# Editing a minibinder against a bacterial cytoskeletal protein

The target is a polymer-forming cytoskeletal protein from bacteria.

Target sequence: MARERDAQQIGEIKAFLGEGTEFKGVLSFQGTVRIDGRLEGEVVGDELLIVGEGGILRANVDVGSLISNGKIEGTIRAKKRIELLASSRVIGKISTPCLVVMEGAALNGTCDMGAMDEVSAPPPGGDSAAER

Starting binder: GIKRGIIEEEGEKLIYYYWVEEDPEDPDGFEVNFELYDEDGEFIIYMEIEADSKEERDRIIRMTINNFSEFFKERVKELKAAQ

Computed backbone of the complex, before any changes:
């Protein structure tokens, strides 16, 4: 582990799919997961997905947040934030309220930063969660 | 059935379960399922992996266990070295 700048993020990683892993299917997780391998299918998580430089995803991704230096082809939904770092390549559709694209990253497709055609009903009579 | 394993390094534990579901209509179709938990019983990850042969099924099982084991042991060693 030579990258001291990422020590806090690495310390929070609950599971890691390293280079050399390759599968087709569904990955579902809680917390923070990092992928440096190849995946085809679906990825669902409640918090943070990290895709390293070796990561190659041909998948539908539905997570809380995404930080990527890898290659992703498909549909990405991140409820909070997407950060595309310098080595990142994305082909397809992304949906997120917050998108950060670093110098060097490439996004070839569309970005939807909110539900423009839908009106959320207020919750009945109580405290509400305003976000979706 | 469901198979259980424990990855252990320097007193720390990671618990995993896996099982195979066969397609009753395709004798070469398999679904390899994994669940991973920390030692406090908190869920970490679930994986559902397609396999197109018995050889692929067995390779997926070995690859996935190896992957979780290597990562867990490396993290435990880093944690202990920081003490």
């Amino acid at each position: 582990m030579a990258r001291e700048r990422d020590a806090q993020q690495i310390g929070e990683i609950k599971a890691f799919l390293g280079e050399g892993t390759e599968f087709k299917g569904v990955l579902s997780f809680q917390g923070t997961v990092r992928i440096d391998g190849r995946l085809e299918g679906e990825v669902v998580g409640d918090e943070l997905l990290i895709v390293g430089e070796g990561g190659i995803l041909r998948a539908n991704v539905d997570v809380g947040s995404l930080i990527s230096n890898g290659k992703i082809e498909g549909t990405i939904r991140a409820k909070k934030r997407i950060e595309l770092l310098a080595s990142s390549r994305v082909i397809g559709k992304i949906s997120t309220p917050c998108l950060v694209v670093m110098e060097g990253a490439a996004l070839n497709g569309t970005c939807d930063m909110g539900a423009m055609d839908e009106v959320s009903a207020p919750p009945p009579g109580g405290d509400s969660a305003a976000e979706r | 059935g469901i198979k259980r394993g424990i990855i252990e390094e320097e007193g720390e534990k990671l618990i995993y379960y896996y099982w195979v579901e066969e397609d009753p209509e395709d004798p070469d179709g398999f679904e390899v399922n994994f669940e991973l938990y920390d030692e406090d019983g908190e869920f970490i990850i679930y994986m559902e992996i397609e396999a197109d042969s018995k050889e692929e099924r067995d390779r997926i099982i070995r690859m996935t266990i190896n992957n979780f084991s290597e990562f867990f042991k490396e993290r435990v060693k880093e944690l202990k070295a920081a003490q």

All structures and effects on binding here are a model's presumably reasonable guesses, and none has been measured.

## 1. L36D, I45V, E48N, F68L

Is this mutant modelled as affinity-enhancing, affinity-reducing or neutral? In the starting binder, our first reference, L36 grazes target A15, and I45 nestles among target A15, L27, F29 and V33. Binder E48 pairs backbones with target V26, and F68 touches target L17.

It is predicted to be strongly affinity-reducing. D36 and L68 make no lasting contact, V45 reaches only A15, and N48 keeps just the backbone bond. Smaller side chains and a new charge probably suit this hydrophobic surface poorly.

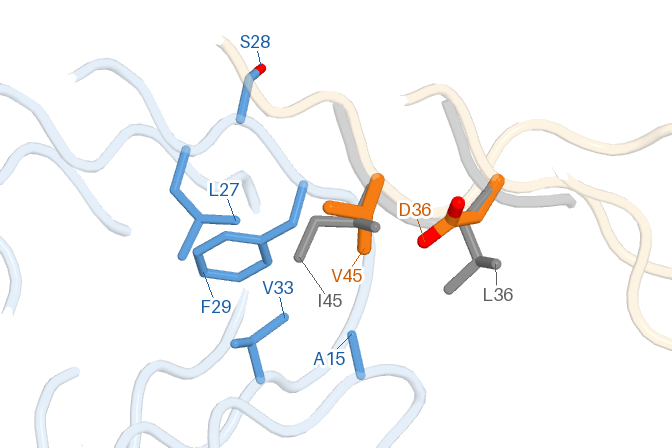
I45V and L36D near target A15, L27, F29 and V33, with old side chains gray, new ones orange and target residues blue. The close-ups each come from a single predicted structure, whose polar contacts are dashed; the text counts only contacts that most of the models share.

## 2. N67F

Is N67F expected to reduce binding? On the binder's helix, N67 hydrogen-bonds to the backbone of target F16 and G18 and touches L17 and T21.

Yes, predicted binding falls sharply. The ring rests against target F16 and L17 but cannot form those bonds, which likely matter more than added hydrophobic surface.

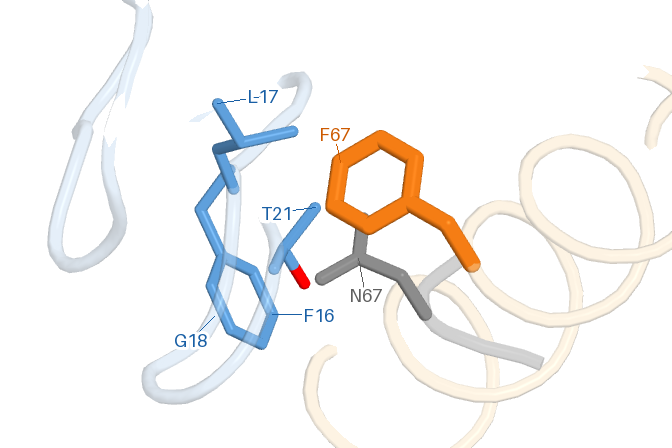
N67F beside target F16, L17, G18 and T21.

## 3. N67L

Is the binder predicted to bind better with N67L? Leucine replaces the same amide that bonds to target F16 and G18.

No, it is expected to bind worse. L67 touches only target F16, and binder I44 and I45 lose contacts too. This spot appears to need a polar partner for the target's backbone.

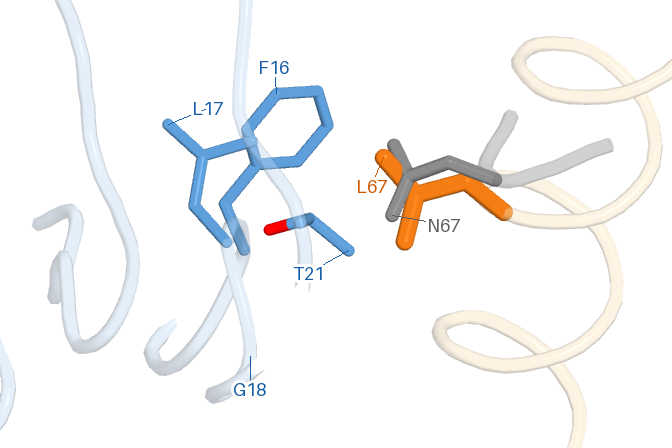
N67L beside target F16, L17, G18 and T21.

## 4. I45T, Y46L, E50Q, M63L

Would ordering this mutant give me a better binder, by prediction? On the binder's fourth strand, I45 fills the patch around target F29, while Y46 and E50 pair backbones with target S28 and K24. Binder M63 touches target T21.

No, a far worse binder is expected. The edited strand residues only brush the target, and L63 loses steady contact. Strand pairing seems to loosen, perhaps partly because polar threonine faces a greasy patch.

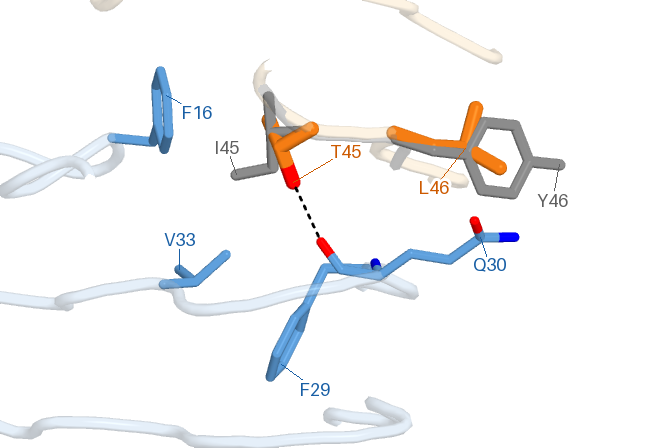
I45T and Y46L near target F29, Q30 and V33, with the old binder laid onto the new pose.

## 5. F43Y, Y46H, I49L, N67S

What do these edits do to computed binding? Binder F43 lies against target F29 and Q30, Y46 against target S28, and I49 against target F23, while N67 bonds to the target's loop at G18.

They impair predicted binding. Y43 adds a bond to the S28 backbone, H46 keeps only its backbone pairing, and L49 still meets F23. S67 retains its hydrogen bonds but leaves target L17 and T21. Lost packing may outweigh the gains, though no edit is isolated.

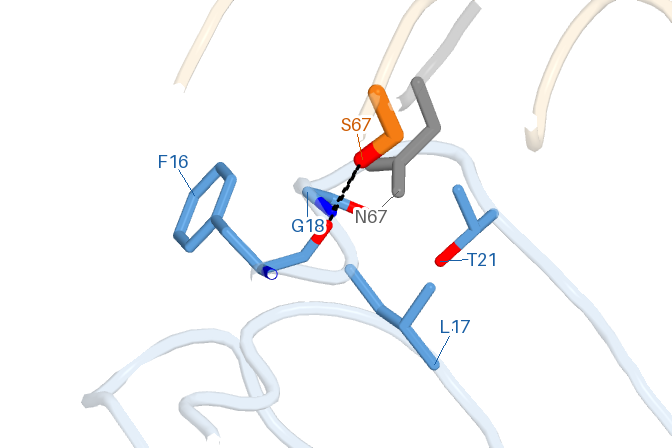
N67S beside target F16, L17, G18 and T21.

## 6. I44H

Is modelled binding lower or higher after I44H? Binder I44 leans on target K14 and pairs backbones with target Q30.

Much lower, by prediction. The backbone bond survives, but the K14 contact goes, and binder F43 and I45 lose some packing. A branched, nonpolar side chain probably fits the lysine's carbon chain and supports the strand better.

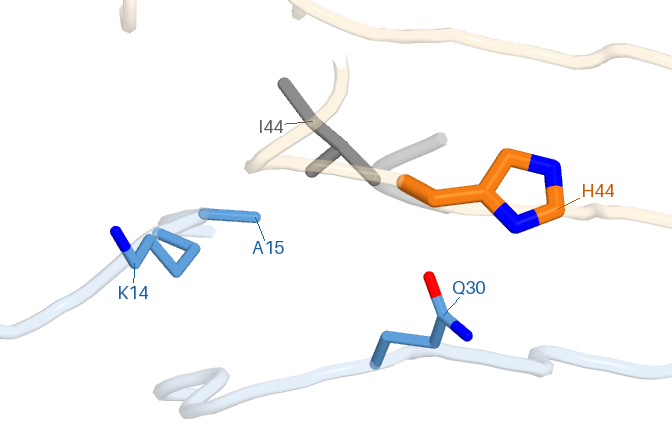
I44H beside target K14, A15 and Q30.

## 7. F68M

How should F68M be classed for predicted affinity? F68 reaches from the binder's helix to target L17.

It is modelled as affinity-reducing. M68 finds no stable contact, binder N67 loses its bond to target F16, and binder M63 moves from target T21 to G20. The rigid ring may help seat the helix.

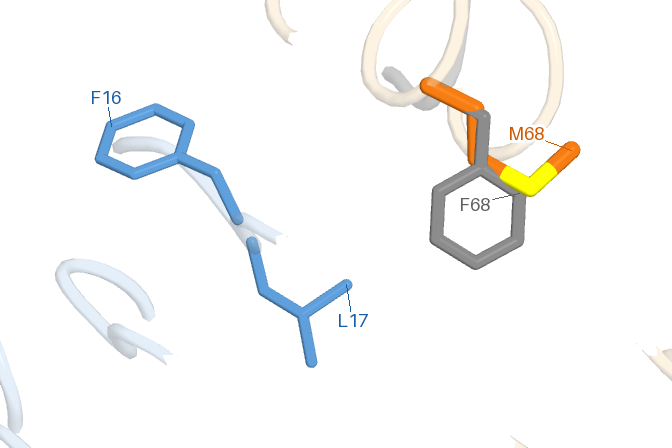
F68M near target F16 and L17.

## 8. E48D, E50K, R59M, F71V

Are these edits expected to reduce binding? Binder E48 and E50 pair with and rest against target V26 and K24. Binder R59 skims target E22, and F71 covers target I13, A15 and F16.

Yes, computed binding drops steeply. D48 and K50 keep only their backbone bonds, M59 sits clear, and V71 misses I13. Reduced coverage is a plausible cause, and K50 also puts a like charge near target K24.

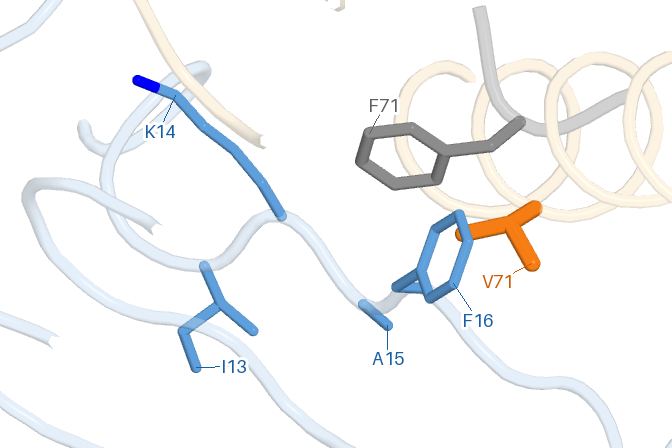
F71V beside target I13, K14, A15 and F16.

## 9. M47V, E48P, E50L, R75Q

Is this mutant expected to bind better? Binder M47 touches target L17 and F23, E48 and E50 pair with the target's strand, and R75 bonds to the backbone of target G11.

No, it is predicted to bind far worse. The binder cannot be placed reliably, so contacts offer no explanation. Proline is a suspect, since it lacks the backbone NH used in strand pairing.

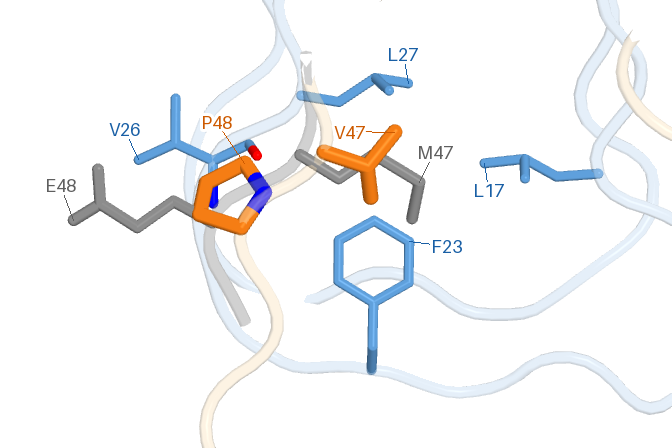
E48P and M47V laid onto the reference's pose, near target L17, F23, V26 and L27.

## 10. I45N, E48Q, E50Q, M63R

Is this mutant expected to be a better binder to order? Binder I45 sits among target A15, L27, F29 and V33, while E48, E50 and M63 meet target V26, K24 and T21, respectively.

No, the prediction is a far worse binder, with no trustworthy bound arrangement. Burying asparagine in the hydrophobic patch is probably costly, but the other edits may contribute.

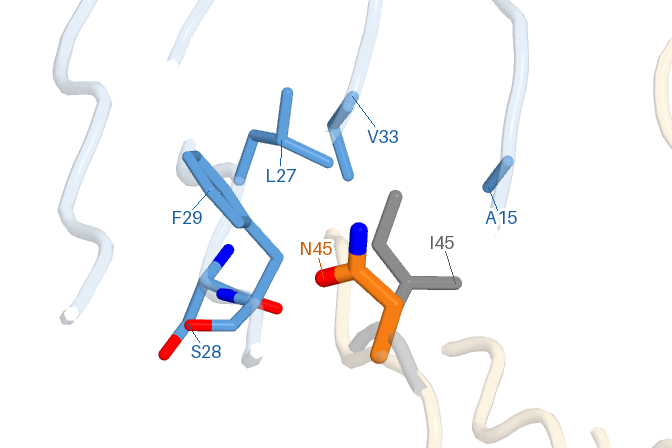
I45N laid onto the reference's pose, near target A15, L27, F29 and V33.

## 11. I44S, M47F, M63Y, N67S

What happens to modelled binding with these edits? Binder I44 touches target K14, M47 touches target L17 and F23, and both M63 and N67 meet the loop around target T21.

Predicted binding is severely impaired, and no dependable complex emerges. The two rings might crowd the interface while the serines leave gaps, but there are no contacts to confirm this.

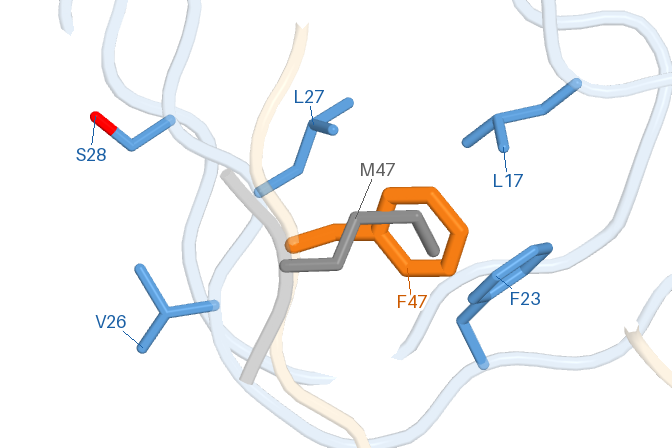
M47F near target L17, F23 and L27.

## 12. R75K

Is computed binding lower or higher after R75K? Binder R75, on the helix, hydrogen-bonds to the backbone of target G11.

Predicted binding is higher, and this mutant becomes the reference. K75 lies along target I10 and G11 and bonds to the backbone of target I13. Lysine keeps the charge, and its slimmer tip seems to fit this stretch more closely.

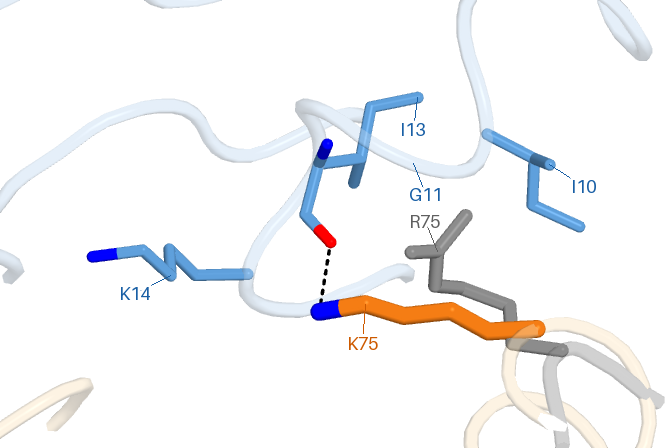
R75K beside target I10, G11 and I13.

## 13. I45L, E48N, E50R, K75F

Is this combination predicted to be affinity-enhancing, affinity-reducing or neutral? Binder I45 occupies the hydrophobic patch, E48 and E50 pair with target V26 and K24, and K75 holds target I10, G11 and I13.

It is computed to be strongly affinity-reducing. L45 touches target L27 and F29, N48 and R50 retain only backbone bonds, and F75 scarcely reaches I13. Losing the lysine's contacts and placing arginine near target K24 could both hurt.

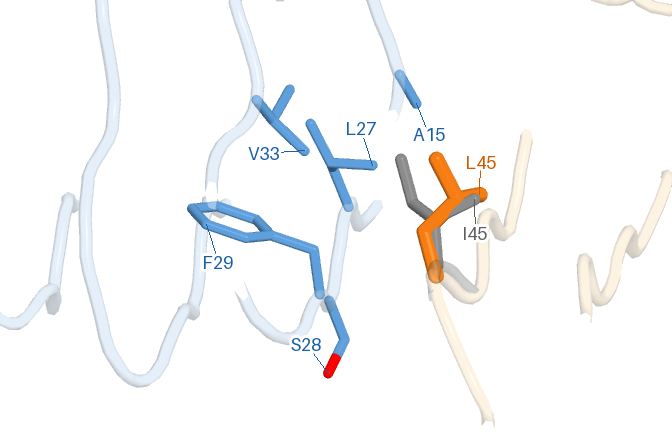
I45L near target A15, L27, F29 and V33.

## 14. I6V, Y46K, I49L, T64V

Is this set expected to reduce binding? Binder Y46 pairs with and rests on target S28, and I49 meets target F23. Binder I6 and T64 have no consistent target contact.

No, it increases predicted binding, and all four edits join K75 in the reference. V64 now joins L49 against F23, K46 keeps the backbone bond, and V6 stays off the target. Swapping threonine's hydroxyl for a methyl plausibly helps bury F23, although that edit is not tested alone.

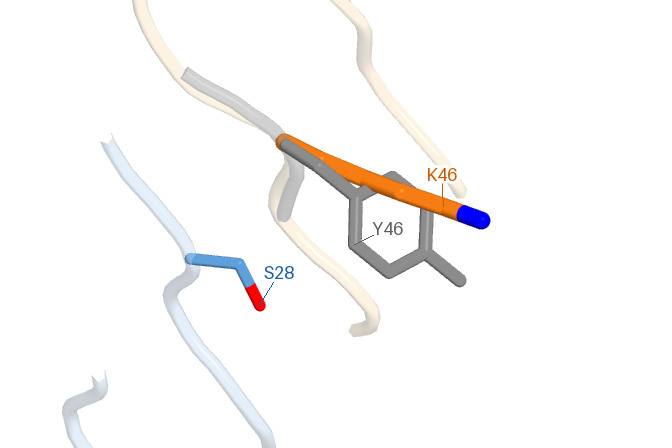
Y46K beside target S28.

## 15. L49R, E50D, N67S, F71N

Is the binder predicted to bind better with these edits? Its L49 touches target F23, and its E50 forms a backbone bond and salt bridge with target K24. Binder N67 bonds to target F16 and G18, and F71 spans target I13 through F16.

No, far worse binding is expected. The binder shifts: R49 meets target F23 and K24, D50 lets go, S67 only grazes target T21, and N71 bonds to target G18 and T21. Making hydrophobic anchors polar may help displace the helix, and the new bonds apparently do not compensate.

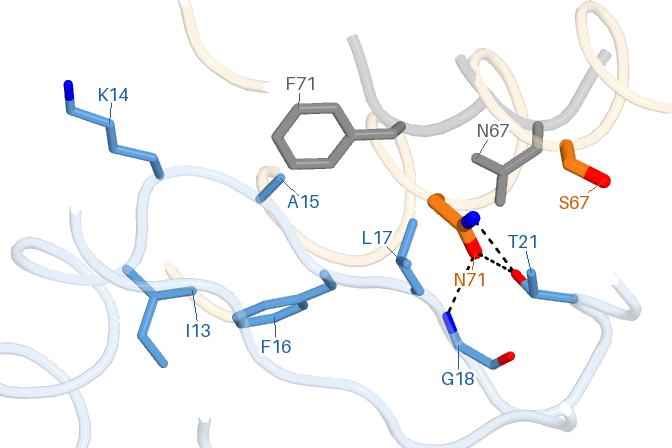
F71N and N67S near target I13 through G18 and T21.

## 16. G1S, I45L, M47L, F72L

Would ordering this mutant be expected to improve on the reference? Binder I45 now touches target F29 and V33, and M47 touches target L17, F23 and L27. Binder G1 and F72 make no lasting target contact.

Yes, a better binder is predicted, and all four edits carry forward. L45 meets target L27 and F29, L47 meets L27, and S1 and L72 remain uninvolved. Several contacts with target L17 disappear, so contacts alone do not explain the gain. The leucines may simply fit more comfortably.

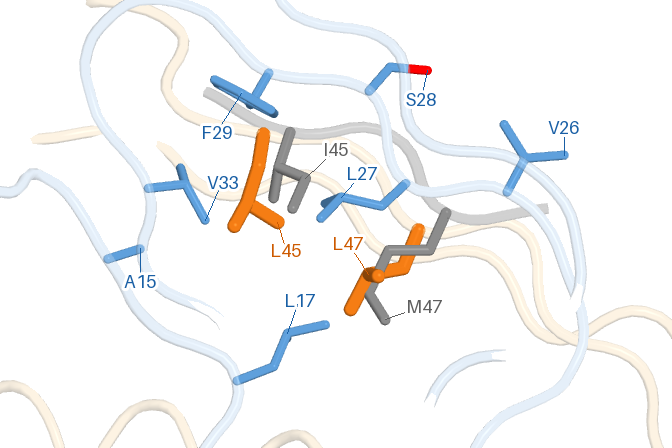
I45L and M47L near target L17, L27, F29 and V33.

## 17. E12Y, D28N, E55R, E74I

What does replacing these acidic binder residues do? Only E74 steadily touches the target, at F16.

It leaves predicted binding about unchanged, so the reference stays. I74 still rests on target F16, and the other three remain out of contact, suggesting that these charges together matter little.

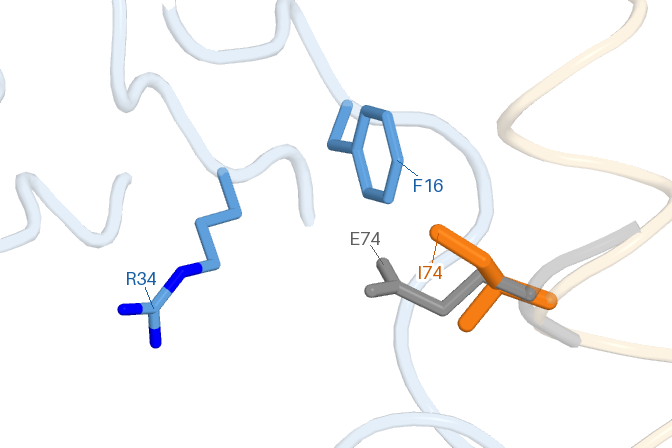
E74I near target F16 and R34.

## 18. I44V

Is predicted binding lower or higher after I44V? Binder I44 rests on target K14 and pairs with target Q30.

Neither: it is modelled as essentially the same, and the edit is not kept. Unlike histidine, valine preserves both contacts, probably because it shares isoleucine's branched, nonpolar shape.

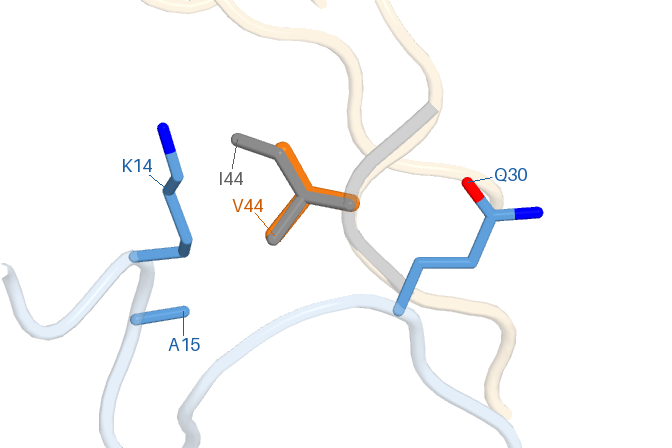
I44V beside target K14, A15 and Q30.

## 19. M63Q

Is M63Q modelled as affinity-enhancing, affinity-reducing or neutral? Binder M63 lies against target T21 and F23.

It is predicted to be neutral, and methionine stays. Q63 keeps both contacts and bonds to the backbone of target G20. That bond may only repay the cost of stripping water from the amide.

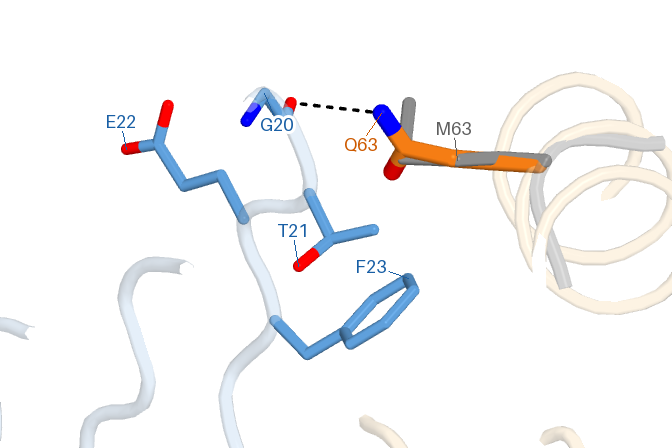
M63Q beside target G20, T21 and F23.

## Which design comes out best?

Mutant 16 does, with far better predicted binding than the start and a confidently modelled interface. It carries G1S, I6V, I45L, Y46K, M47L, I49L, T64V, F72L and R75K.

Final binder: SIKRGVIEEEGEKLIYYYWVEEDPEDPDGFEVNFELYDEDGEFILKLELEADSKEERDRIIRMVINNFSEFLKEKVKELKAAQ

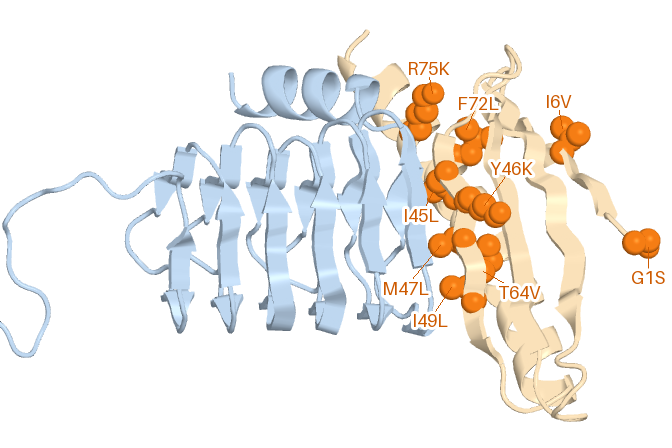
The final complex, with the target pale blue, the binder pale orange and changed side chains as orange spheres.

## What does this target want from a binder?

The predictions favor a strand whose positions 44, 46, 48 and 50 pair backbones with target Q30, S28, V26 and K24. Isoleucine or valine suits position 44, and glutamate at 50 complements target K24. Between these, leucines at 45, 47 and 49, helped by binder F43 and V64, cover target F29, L27 and F23, though the leucines and V64 are tested only in groups.

On the binder's helix, they favor asparagine at 67 for the target's backbone, phenylalanine at 68 and 71, and lysine at 75. Position 63 tolerates glutamine, and 74 tolerates isoleucine.

They disfavor hydrophobic replacements at binder position 67, histidine at 44 and methionine at 68. Combined edits also warn, less directly, against proline in the pairing strand, positive charge at 50, and polar side chains at 45, 49 or 71.